Biochemist: Our target is a winged helix-turn-helix domain from Pseudomonas, a fold that typically binds DNA. Our binder is a 65-residue minibinder.
Target sequence: ASLLLDPTRMCLIGDYKKLDVSFPEMKILEAFAETRNQILSHDEIARIMGLNITFYDPRALEKSISRLRGKIKGMYGTNAIQSIRGHGYRLVRGLISTA
Starting binder sequence: QSFFDAMDELEDRLPEEEFNFVINNFDEVFDEVEELVKEGDTFQEMYDKAREVSDRKFEEYLANQ

Folding the sequences together gives this model.
């Protein structure tokens, strides 16, 4: 794995750098790292974010994921998160492990 | 999801200084682009709108330094 998620310090570590993440961002990254295929559905992410999965605003979810992607790109130069049309998002396989 | 990809493309094409501005002001840039994007926009149209917003906000930022 190229990057290490440290849940205690709430940061993503690599290349002698660290990227601070919010608690929801940490939980999302953790959930990605724990899934077999590195895929999370919209509803799974909404649940992690504490949104009401019955009627959450999809724009709020998209904005949060897009911001997280940009932060990782800015610190580490990698496009870590891809959309899966109509379903959810995928983390690049093998990119992140948990400590 | 096409909007998600258009924002990703914006980030990939921006010069380093403008990219840093966008990341540091992400919510404002994202929200303004989202307001301009309309149902039915092509990927290129969404990208062009994103680039226009980013360039304008960055120029304003530079002028106010």
């Amino acid at each position: 794995a190229s990057l290490l998620l440290d849940p205690t310090r709430m940061c993503l570590i690599g290349d002698y750098k660290k990227l601070d993440v919010s608690f929801p961002e940490m939980k999302i990254l953790e959930a990605f790292a724990e899934t077999r295929n590195q895929i999370l559905s919209h509803d799974e992410i909404a649940r992690i974010m504490g949104l009401n999965i019955t009627f959450y605003d999809p724009r709020a979810l998209e904005k949060s994921i897009s911001r997280l992607r940009g932060k990782i790109k800015g610190m580490y130069g990698t496009n870590a998160i891809q959309s899966i049309r109509g379903h959810g998002y995928r983390l690049v396989r093998g990119l992140i492990s948990t400590a | 999801q096409s909007f998600f990809d258009a924002m990703d493309e914006l980030e990939d094409r921006l010069p380093e200084e403008e990219f840093n501005f966008v990341i540091n002001n992400f919510d404002e840039v994202f929200d303004e682009v989202e307001e301009l994007v309309k149902e039915g926009d092509t990927f290129q149209e969404m990208y062009d709108k994103a680039r226009e917003v980013s360039d304008r906000k960055f120029e304003e930022y530079l002028a106010n330094q």
How does the starting design sit?

Structural biologist: Its first two helices lie mainly against a target helical stretch running from Arg59 to Met75. That surface is rich in Arg and Lys, with small Gly and Ser residues between them. Binder acids Asp8, Glu11, Asp12, Asp27 and Asp31 pair with the basic residues, while Phe4, Phe19, Ile23, Phe26 and Phe30 make the greasier contacts. Every structure and every change in binding we discuss is computed, not measured in a laboratory.

Biochemist: The first step makes two replacements, Asp12 to Glu and Phe30 to Asn. What were those residues doing?

Structural biologist: Asp12 forms a salt bridge with target Lys73, and Phe30 lies against target Glu62, Lys63 and Ser66. The pair is predicted to be strongly deleterious, so the template is unchanged. The complex can't be placed reliably, leaving no new contacts to read. Asn offers a polar amide where a ring had been, which may contribute, but the two effects can't be separated.

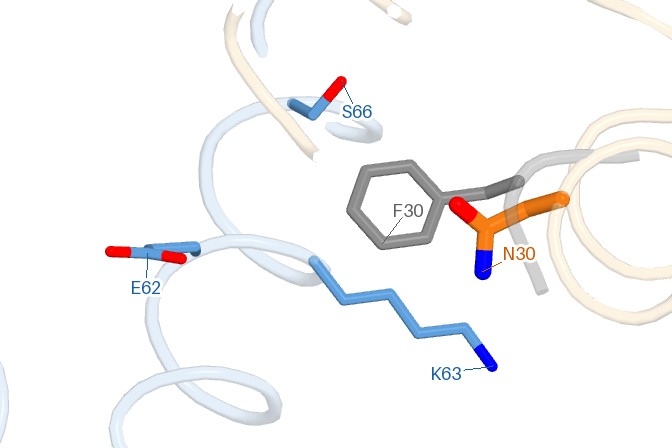
Phe30 to Asn, with the old side chain in gray, the new one in orange, and target residues Glu62, Lys63 and Ser66 in blue. Only one of the repeated predictions is pictured each time, with dashes for its possible hydrogen bonds; the discussion ignores those that don't recur across predictions.

Biochemist: Next is a single replacement on helix 1, Phe4 to Met. What does Phe4 touch?

Structural biologist: Its side chain reaches target Ile65, Ser66, Arg69, Gln82, Ser83 and Tyr89, and its backbone hydrogen-bonds to Glu62 and Arg69. Computed binding goes down sharply with Met, and Phe4 stays. Again the predicted placement is too uncertain to show what Met touches. Met is greasy but flexible, so it may settle less well here.

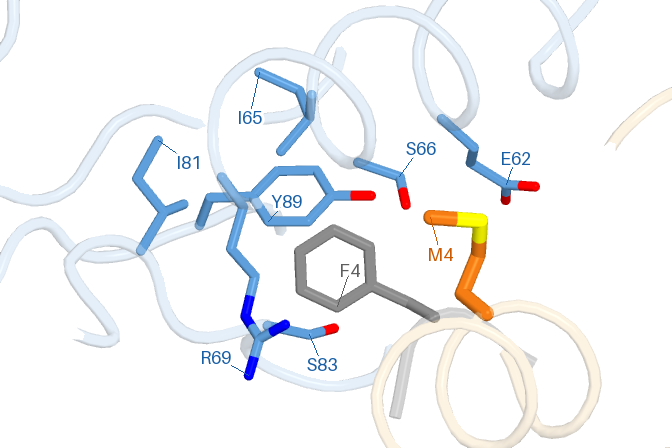
Phe4 to Met, with target residues Glu62, Ile65, Ser66, Arg69, Ile81, Ser83 and Tyr89.

Biochemist: What about the same exchange on helix 2, Phe19 to Met?

Structural biologist: Phe19 rests on target Lys73 and Gly74. The replacement is predicted to diminish binding, clearly though not drastically, and isn't kept. Met19 holds no lasting contact with the target, and binder Glu11 loses its salt bridge with Arg69. Met's flexibility may again be a poor match for this shallow spot.

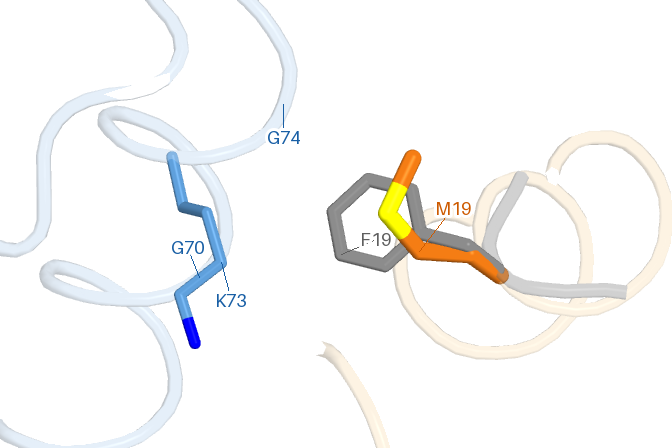
Phe19 to Met, with target residues Gly70, Lys73 and Gly74.

Biochemist: The next step changes three helix 1 residues: Met7 to Arg, Glu11 to Asp and Asp12 to Leu.

Structural biologist: Met7 only grazes target Arg69. Glu11 makes salt bridges with Arg69 and Lys73, and Asp12 pairs with Lys73. Together the replacements are predicted to destabilize the complex severely, so the template stands. No dependable new contacts emerge. Adding a positive charge and removing a negative one should suit a basic surface poorly, though no single change can be blamed.

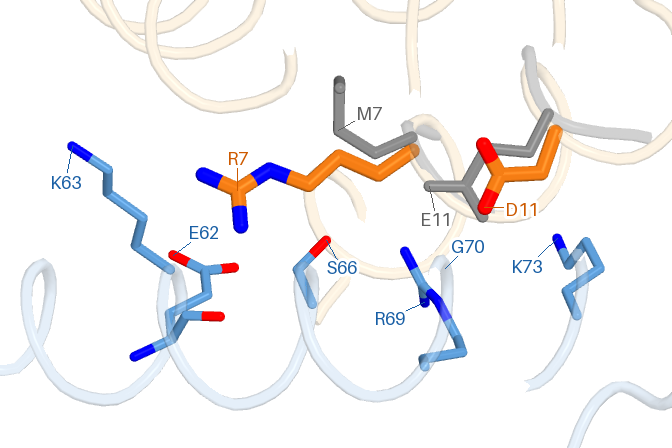
Met7 to Arg and Glu11 to Asp, laid onto the earlier design's pose, with target residues Glu62, Lys63, Ser66, Arg69, Gly70 and Lys73.

Biochemist: Now a pair on helix 2: Phe19 to Leu and Ile23 to Val. Phe19 still sits on Lys73 and Gly74, I take it?

Structural biologist: Yes, and Ile23 lies on target Gly70. This pair ranks clearly higher, and both replacements enter the template. Leu19 keeps both of its predecessor's contacts, while Val23 touches Gly70 and Lys71. Nearby, Glu11 gains a hydrogen bond to Ser66, although Phe4 gives up some of its contacts. Compact greasy side chains may let the helix settle closer to the glycines, but the two changes were not tested apart.

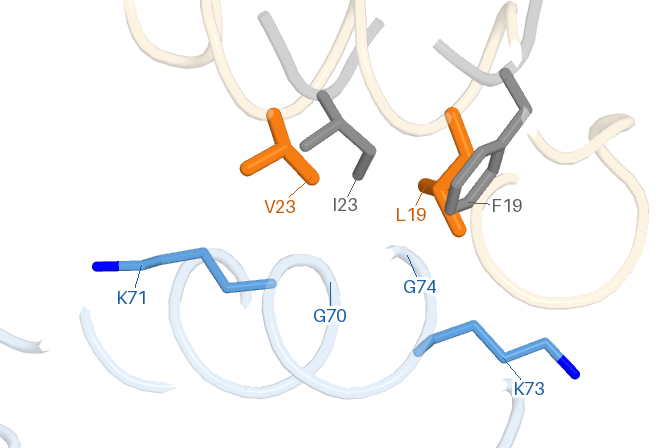
Phe19 to Leu and Ile23 to Val, with target residues Gly70, Lys71, Lys73 and Gly74.

Biochemist: From that template, Asp8 becomes Val and Asp27 becomes Glu. Where are the two acids?

Structural biologist: Asp8 forms a salt bridge with target Arg69 and also hydrogen-bonds to it through its backbone. Asp27 pairs with Lys63 and Arg67. Computed binding falls steeply, and both Asp residues remain. The predicted pose is too unsure to read. Val8 cannot pair with Arg69, a likely cost, but Glu27 may matter too.

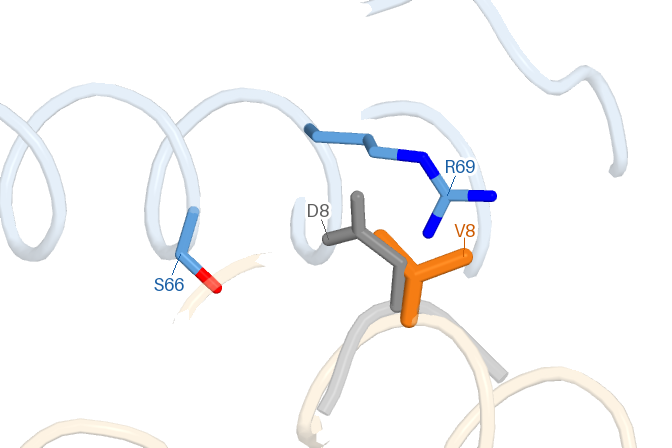
Asp8 to Val, with target residues Ser66 and Arg69.

Biochemist: What if position 8 keeps its charge? This step combines Asp8 to Glu with Leu19 to Glu and Phe30 to Tyr.

Structural biologist: Asp8 holds Arg69, Leu19 covers Lys73 and Gly74, and Phe30 now lies on Lys63 alone. The trio is predicted to be highly deleterious and is dropped, again without a trustworthy pose. Glu19 puts a charge where a greasy contact had been, one possible cause among three.

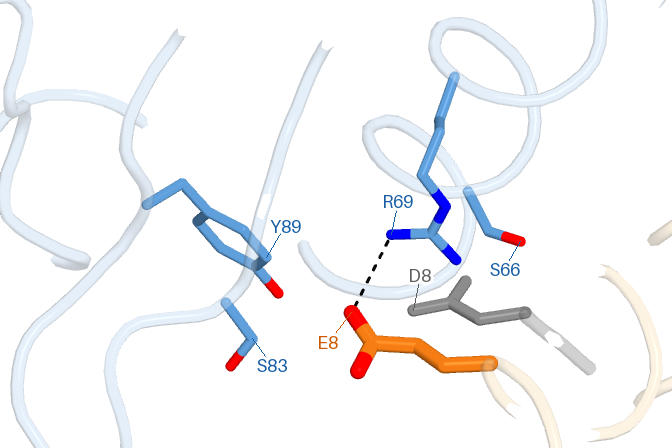
Asp8 to Glu, with target residues Ser66, Arg69, Ser83 and Tyr89.

Biochemist: A smaller change, then: Phe26 to Tyr, which adds just a hydroxyl.

Structural biologist: Phe26 packs against target Lys63, Ser66 and Arg67. Small as it looks, the replacement is predicted to cut binding heavily, and Phe26 is retained. No secure contacts can be assigned to Tyr26. The extra polar group may be hard to accommodate in a spot that suits a plain ring.

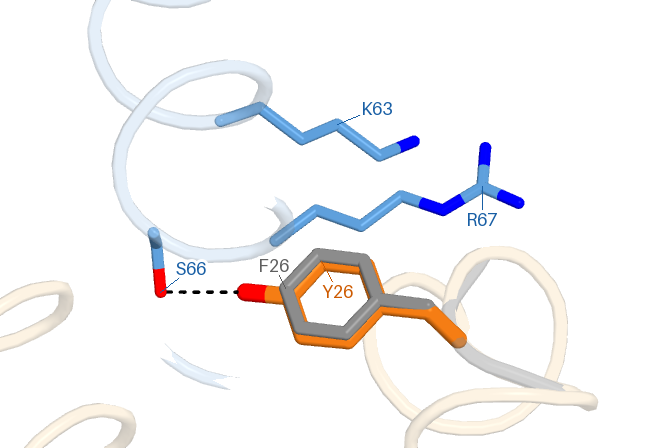
Phe26 to Tyr, with target residues Lys63, Ser66 and Arg67.

Biochemist: The next three are Phe4 to Val, Asn20 to Phe and Phe30 to Trp. What do the old residues contribute?

Structural biologist: Phe4 touches target Arg59 and Glu62, Asn20 merely brushes Gly74, and Phe30 lies on Lys63. As a set, the replacements are predicted to boost binding plainly, and all three are carried forward. Val4 retains only Glu62, but Phe20 now covers Gly74, and Trp30 spans Glu62, Lys63 and Ser66. The added aromatic surface on helix 2 probably helps. How Val4 contributes is unclear.

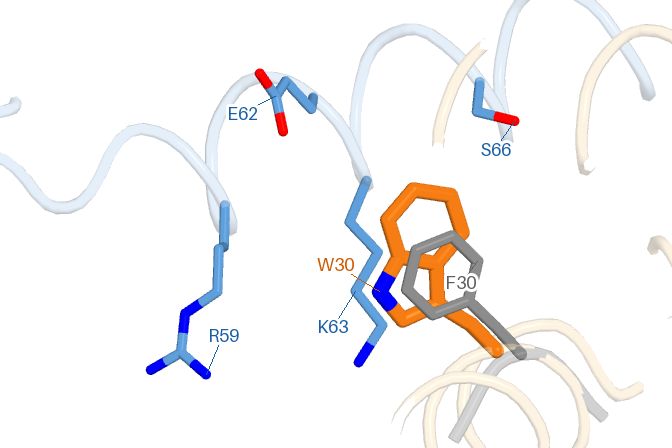
Phe30 to Trp, with target residues Arg59, Glu62, Lys63 and Ser66.

Biochemist: Two of those positions change again, Val4 to Arg and Trp30 to Asp.

Structural biologist: Val4 sits by Glu62, and Trp30 has the broad contact just described. The double replacement ranks far lower, so Val4 and Trp30 stay. Its placement is not reliable. Arg4 could in principle attract Glu62, yet Asp30 gives up a large aromatic surface, which may outweigh that.

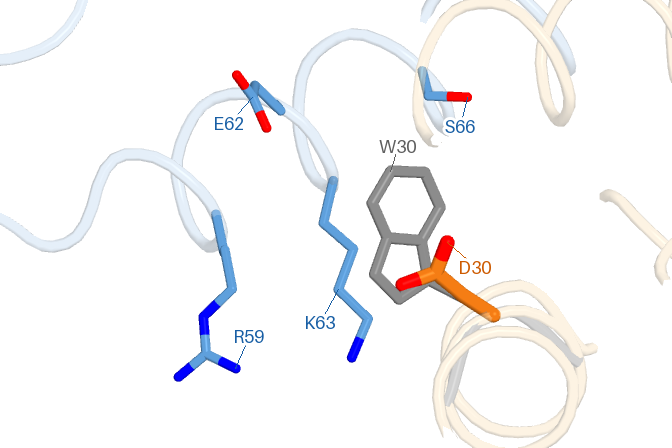
Trp30 to Asp, laid onto the earlier design's pose, with target residues Arg59, Glu62, Lys63 and Ser66.

Biochemist: Back to helix 1, with Met7 to Ile and Asp12 to Ser.

Structural biologist: Met7 skims target Ser66, and in this template Asp12 forms its salt bridge with Arg69. The pair is predicted to weaken the complex greatly and is rejected. Ile7 still only skims Ser66, while Ser12 has slight contact with Lys73 and no salt bridge. Losing that charge is the more visible change, though the pair was not split.

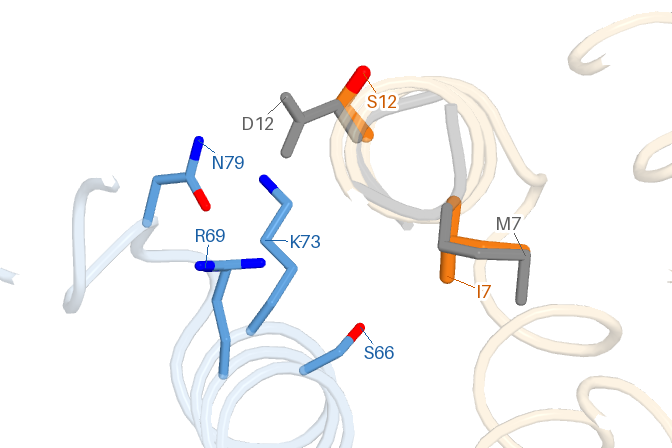
Met7 to Ile and Asp12 to Ser, with target residues Ser66, Arg69, Lys73 and Asn79.

Biochemist: Now a charge reversal, Glu16 to Arg, near the start of helix 2.

Structural biologist: Glu16 has only a glancing contact with target Gly74. The replacement is predicted to be beneficial by a clear margin, and Arg16 joins the template. Its side chain hydrogen-bonds to the backbone of Gly74 and Met75. It also lies near Lys17, a like charge that should cost something. The new hydrogen bonds probably outweigh it.

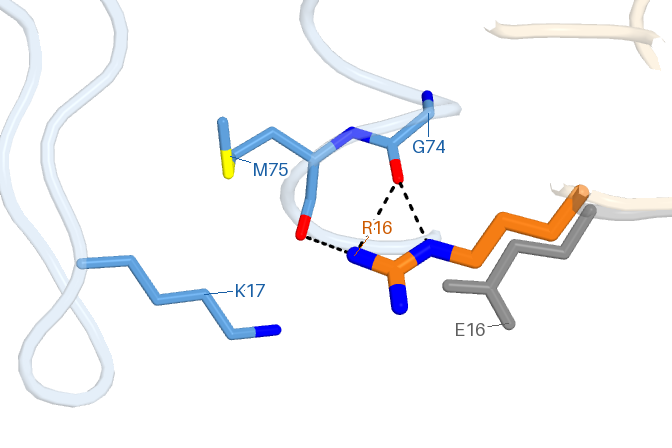
Glu16 to Arg, with target residues Lys17, Gly74 and Met75.

Biochemist: At the other end of the helix 2 contact, Glu34 becomes Trp.

Structural biologist: Glu34 forms a salt bridge with target Arg59. With Trp, computed binding drops heavily, so Glu34 is kept. Trp34 does lie against Arg59, but without an opposite charge. Here contact alone seems a poor substitute for the salt bridge.

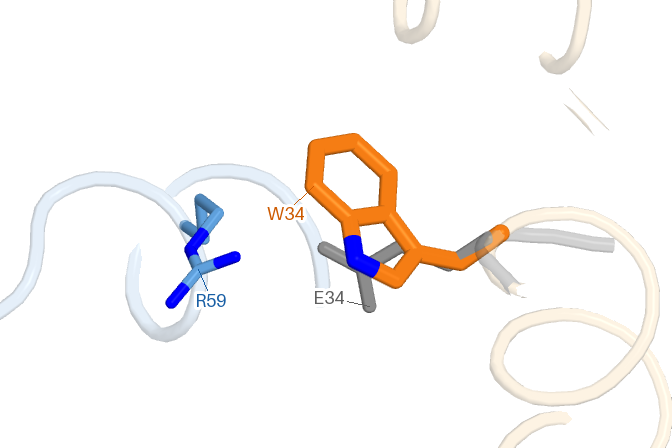
Glu34 to Trp, with target residue Arg59.

Biochemist: Another trio: Met7 to Phe, Asp8 to Glu and Leu19 to Ala.

Structural biologist: Met7 brushes Ser66, Asp8 pairs with Arg69, and Leu19 covers Lys73 and Gly74. The combination is predicted to be severely deleterious, leaving the template as it was. Glu8 still touches Arg69 and hydrogen-bonds to Ser83, but its salt bridge is gone. Phe7 adds little, and Ala19 has no stable target contact, perhaps because it is too short. The shares of the three can't be separated.

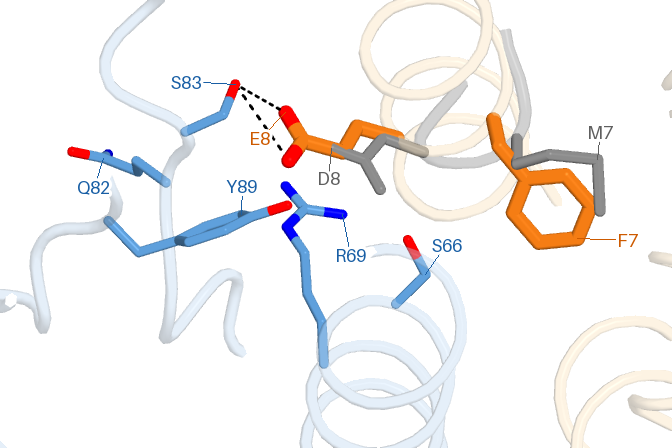
Met7 to Phe and Asp8 to Glu, with target residues Ser66, Arg69, Gln82, Ser83 and Tyr89.

Biochemist: Next come Glu11 to Arg, Arg16 to Thr and Phe20 to Leu.

Structural biologist: Glu11 pairs with Arg69, hydrogen-bonds to Ser66 and to the backbone of Gly70, and packs on Gly70. Arg16 holds the Gly74 and Met75 backbone, and Phe20 covers those same two residues. The trio is predicted to impair binding badly, and none is adopted. Arg11 still hydrogen-bonds to Ser66 but now faces Arg69 with a like charge. Thr16 has no lasting contact, and Leu20 reaches only Gly74. Repulsion at position 11 is a likely part of the loss.

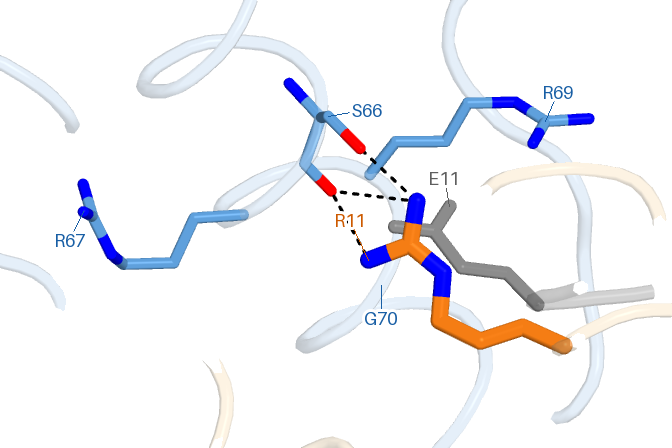
Glu11 to Arg, with target residues Ser66, Arg67, Arg69 and Gly70.

Biochemist: Phe20 to Leu appears again, this time with Glu34 to Ile.

Structural biologist: Phe20 lies on Gly74 and Met75, and Glu34 pairs with Arg59. The two replacements rank lower, a plain loss but not an extreme one, and the template holds. Leu20 keeps Gly74 but not Met75, while Ile34 scarcely meets Arg59. A smaller side chain and a missing charge could both contribute.

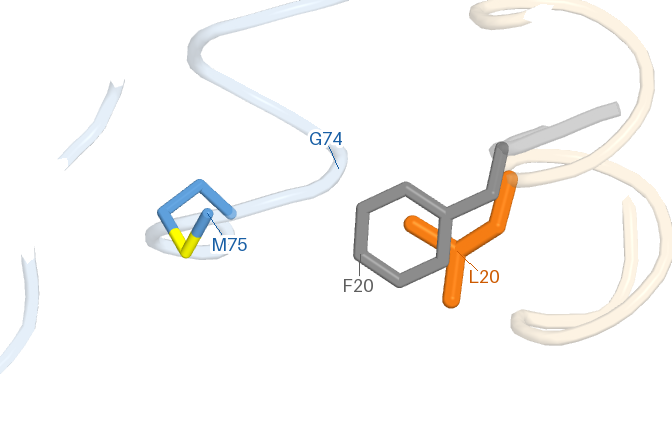
Phe20 to Leu, with target residues Gly74 and Met75.

Biochemist: And Phe3 to Tyr, Phe26 to Leu and Glu34 to Asp together?

Structural biologist: Phe3 has no steady target contact, Phe26 covers Lys63, Ser66 and Arg67, and Glu34 pairs with Arg59. Computed binding goes down by a large amount, so all three old residues stay. The pose is too doubtful to interpret. Leu26 lacks the aromatic ring and Asp34 is shorter than Glu, but either explanation is tentative.

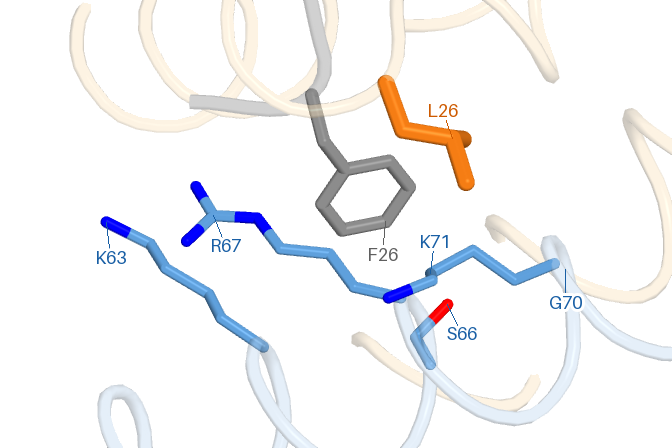
Phe26 to Leu, with target residues Lys63, Ser66, Arg67, Gly70 and Lys71.

Biochemist: The next step removes two charges, with Glu11 to Leu and Asp31 to Asn.

Structural biologist: Glu11 has the Ser66, Arg69 and Gly70 contacts already described, and Asp31 forms a salt bridge with Lys63. The pair is predicted to destabilize the complex strongly and goes no further. The binder shifts to a different pose, where Leu11 packs on Ser66 and Asn31 hydrogen-bonds to Lys73. Losing two acids that face basic residues may undermine the original arrangement.

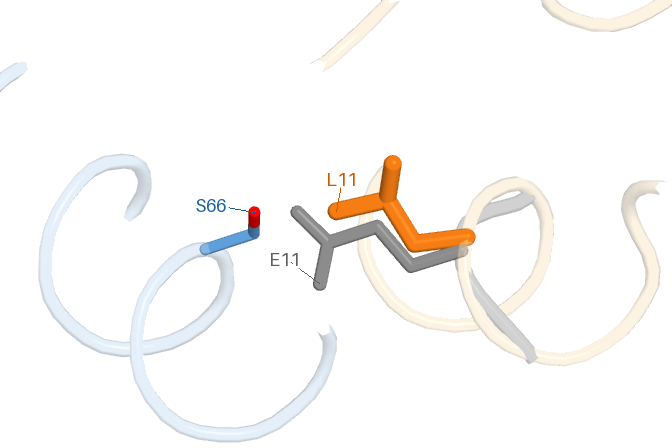
Glu11 to Leu, with the old binder laid onto the new pose and target residue Ser66.

Biochemist: Then Arg16 to Trp, on its own.

Structural biologist: Arg16 hydrogen-bonds to the backbone of Gly74 and Met75, close to Lys17. Trp is predicted to be markedly deleterious, and Arg16 remains. Trp16 finds no stable target contact, and neighboring Phe20 loses its hold on Gly74. Trp can't replace both of Arg's hydrogen bonds, and its bulk may disturb Phe20.

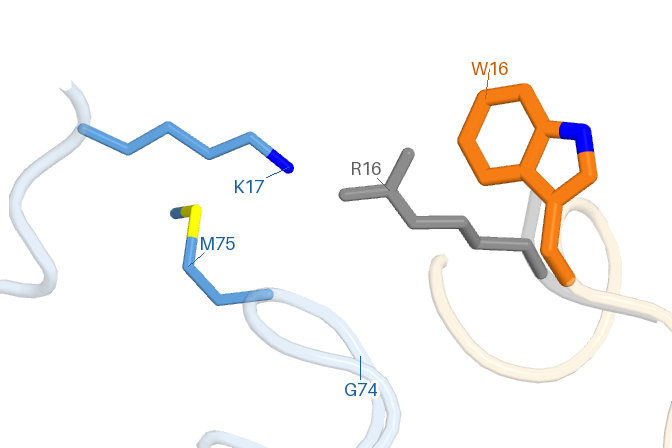
Arg16 to Trp, with target residues Lys17, Gly74 and Met75.

Biochemist: So which design ends up best?

Structural biologist: It is the template that gained Arg16, predicted to rank far above the start. It carries six replacements: Phe4 to Val, Glu16 to Arg, Phe19 to Leu, Asn20 to Phe, Ile23 to Val and Phe30 to Trp.
Final binder sequence: QSFVDAMDELEDRLPREELFFVVNNFDEVWDEVEELVKEGDTFQEMYDKAREVSDRKFEEYLANQ

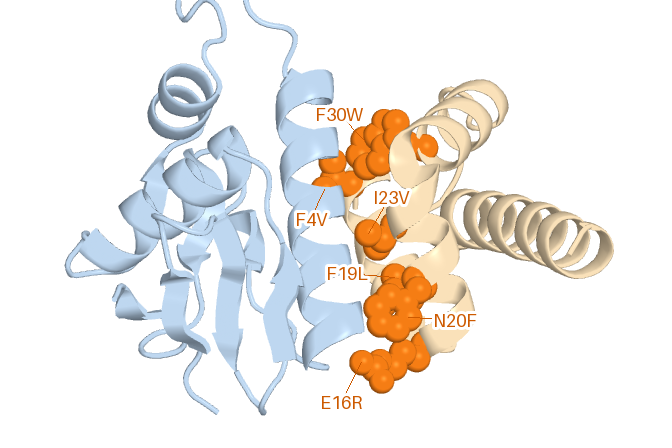
The whole final complex, with the target in pale blue, the binder in pale orange, and the side chains that differ from the start as orange spheres.

Biochemist: What does this target want from a binder?

Structural biologist: The predictions favor acids facing its basic helical surface: Asp8, Glu11 and Asp12 toward Arg69, Asp27 and Asp31 toward Lys63, and Glu34 toward Arg59. Trp34 fails alone; the other changes at these sites fail only in combinations, so their separate costs are unknown. Even acid-for-acid swaps appear only in losing sets, so both length and charge may matter.

Between the acids, they favor greasy side chains of suitable shape. Leu19 and Val23 suit the Lys73 and Gly70 region, as a pair. Phe26 should stay a plain ring, since Tyr alone is costly. Phe20 and Trp30 arrived with Val4, so their individual gains are unproven, though later replacements at all three sites appear only in losing sets. Met is a poor choice in place of the original Phe4 or Phe19.

Position 16 is the clearest exception to the acidic pattern: Arg helps by itself, apparently by reaching the backbone of Gly74 and Met75, and Trp there is harmful. The predictions therefore advise against swapping acids for neutral or basic residues opposite Arg and Lys, putting polar groups in the greasy contacts, or assuming that a bigger side chain binds better. Whether the final design truly binds remains unknown.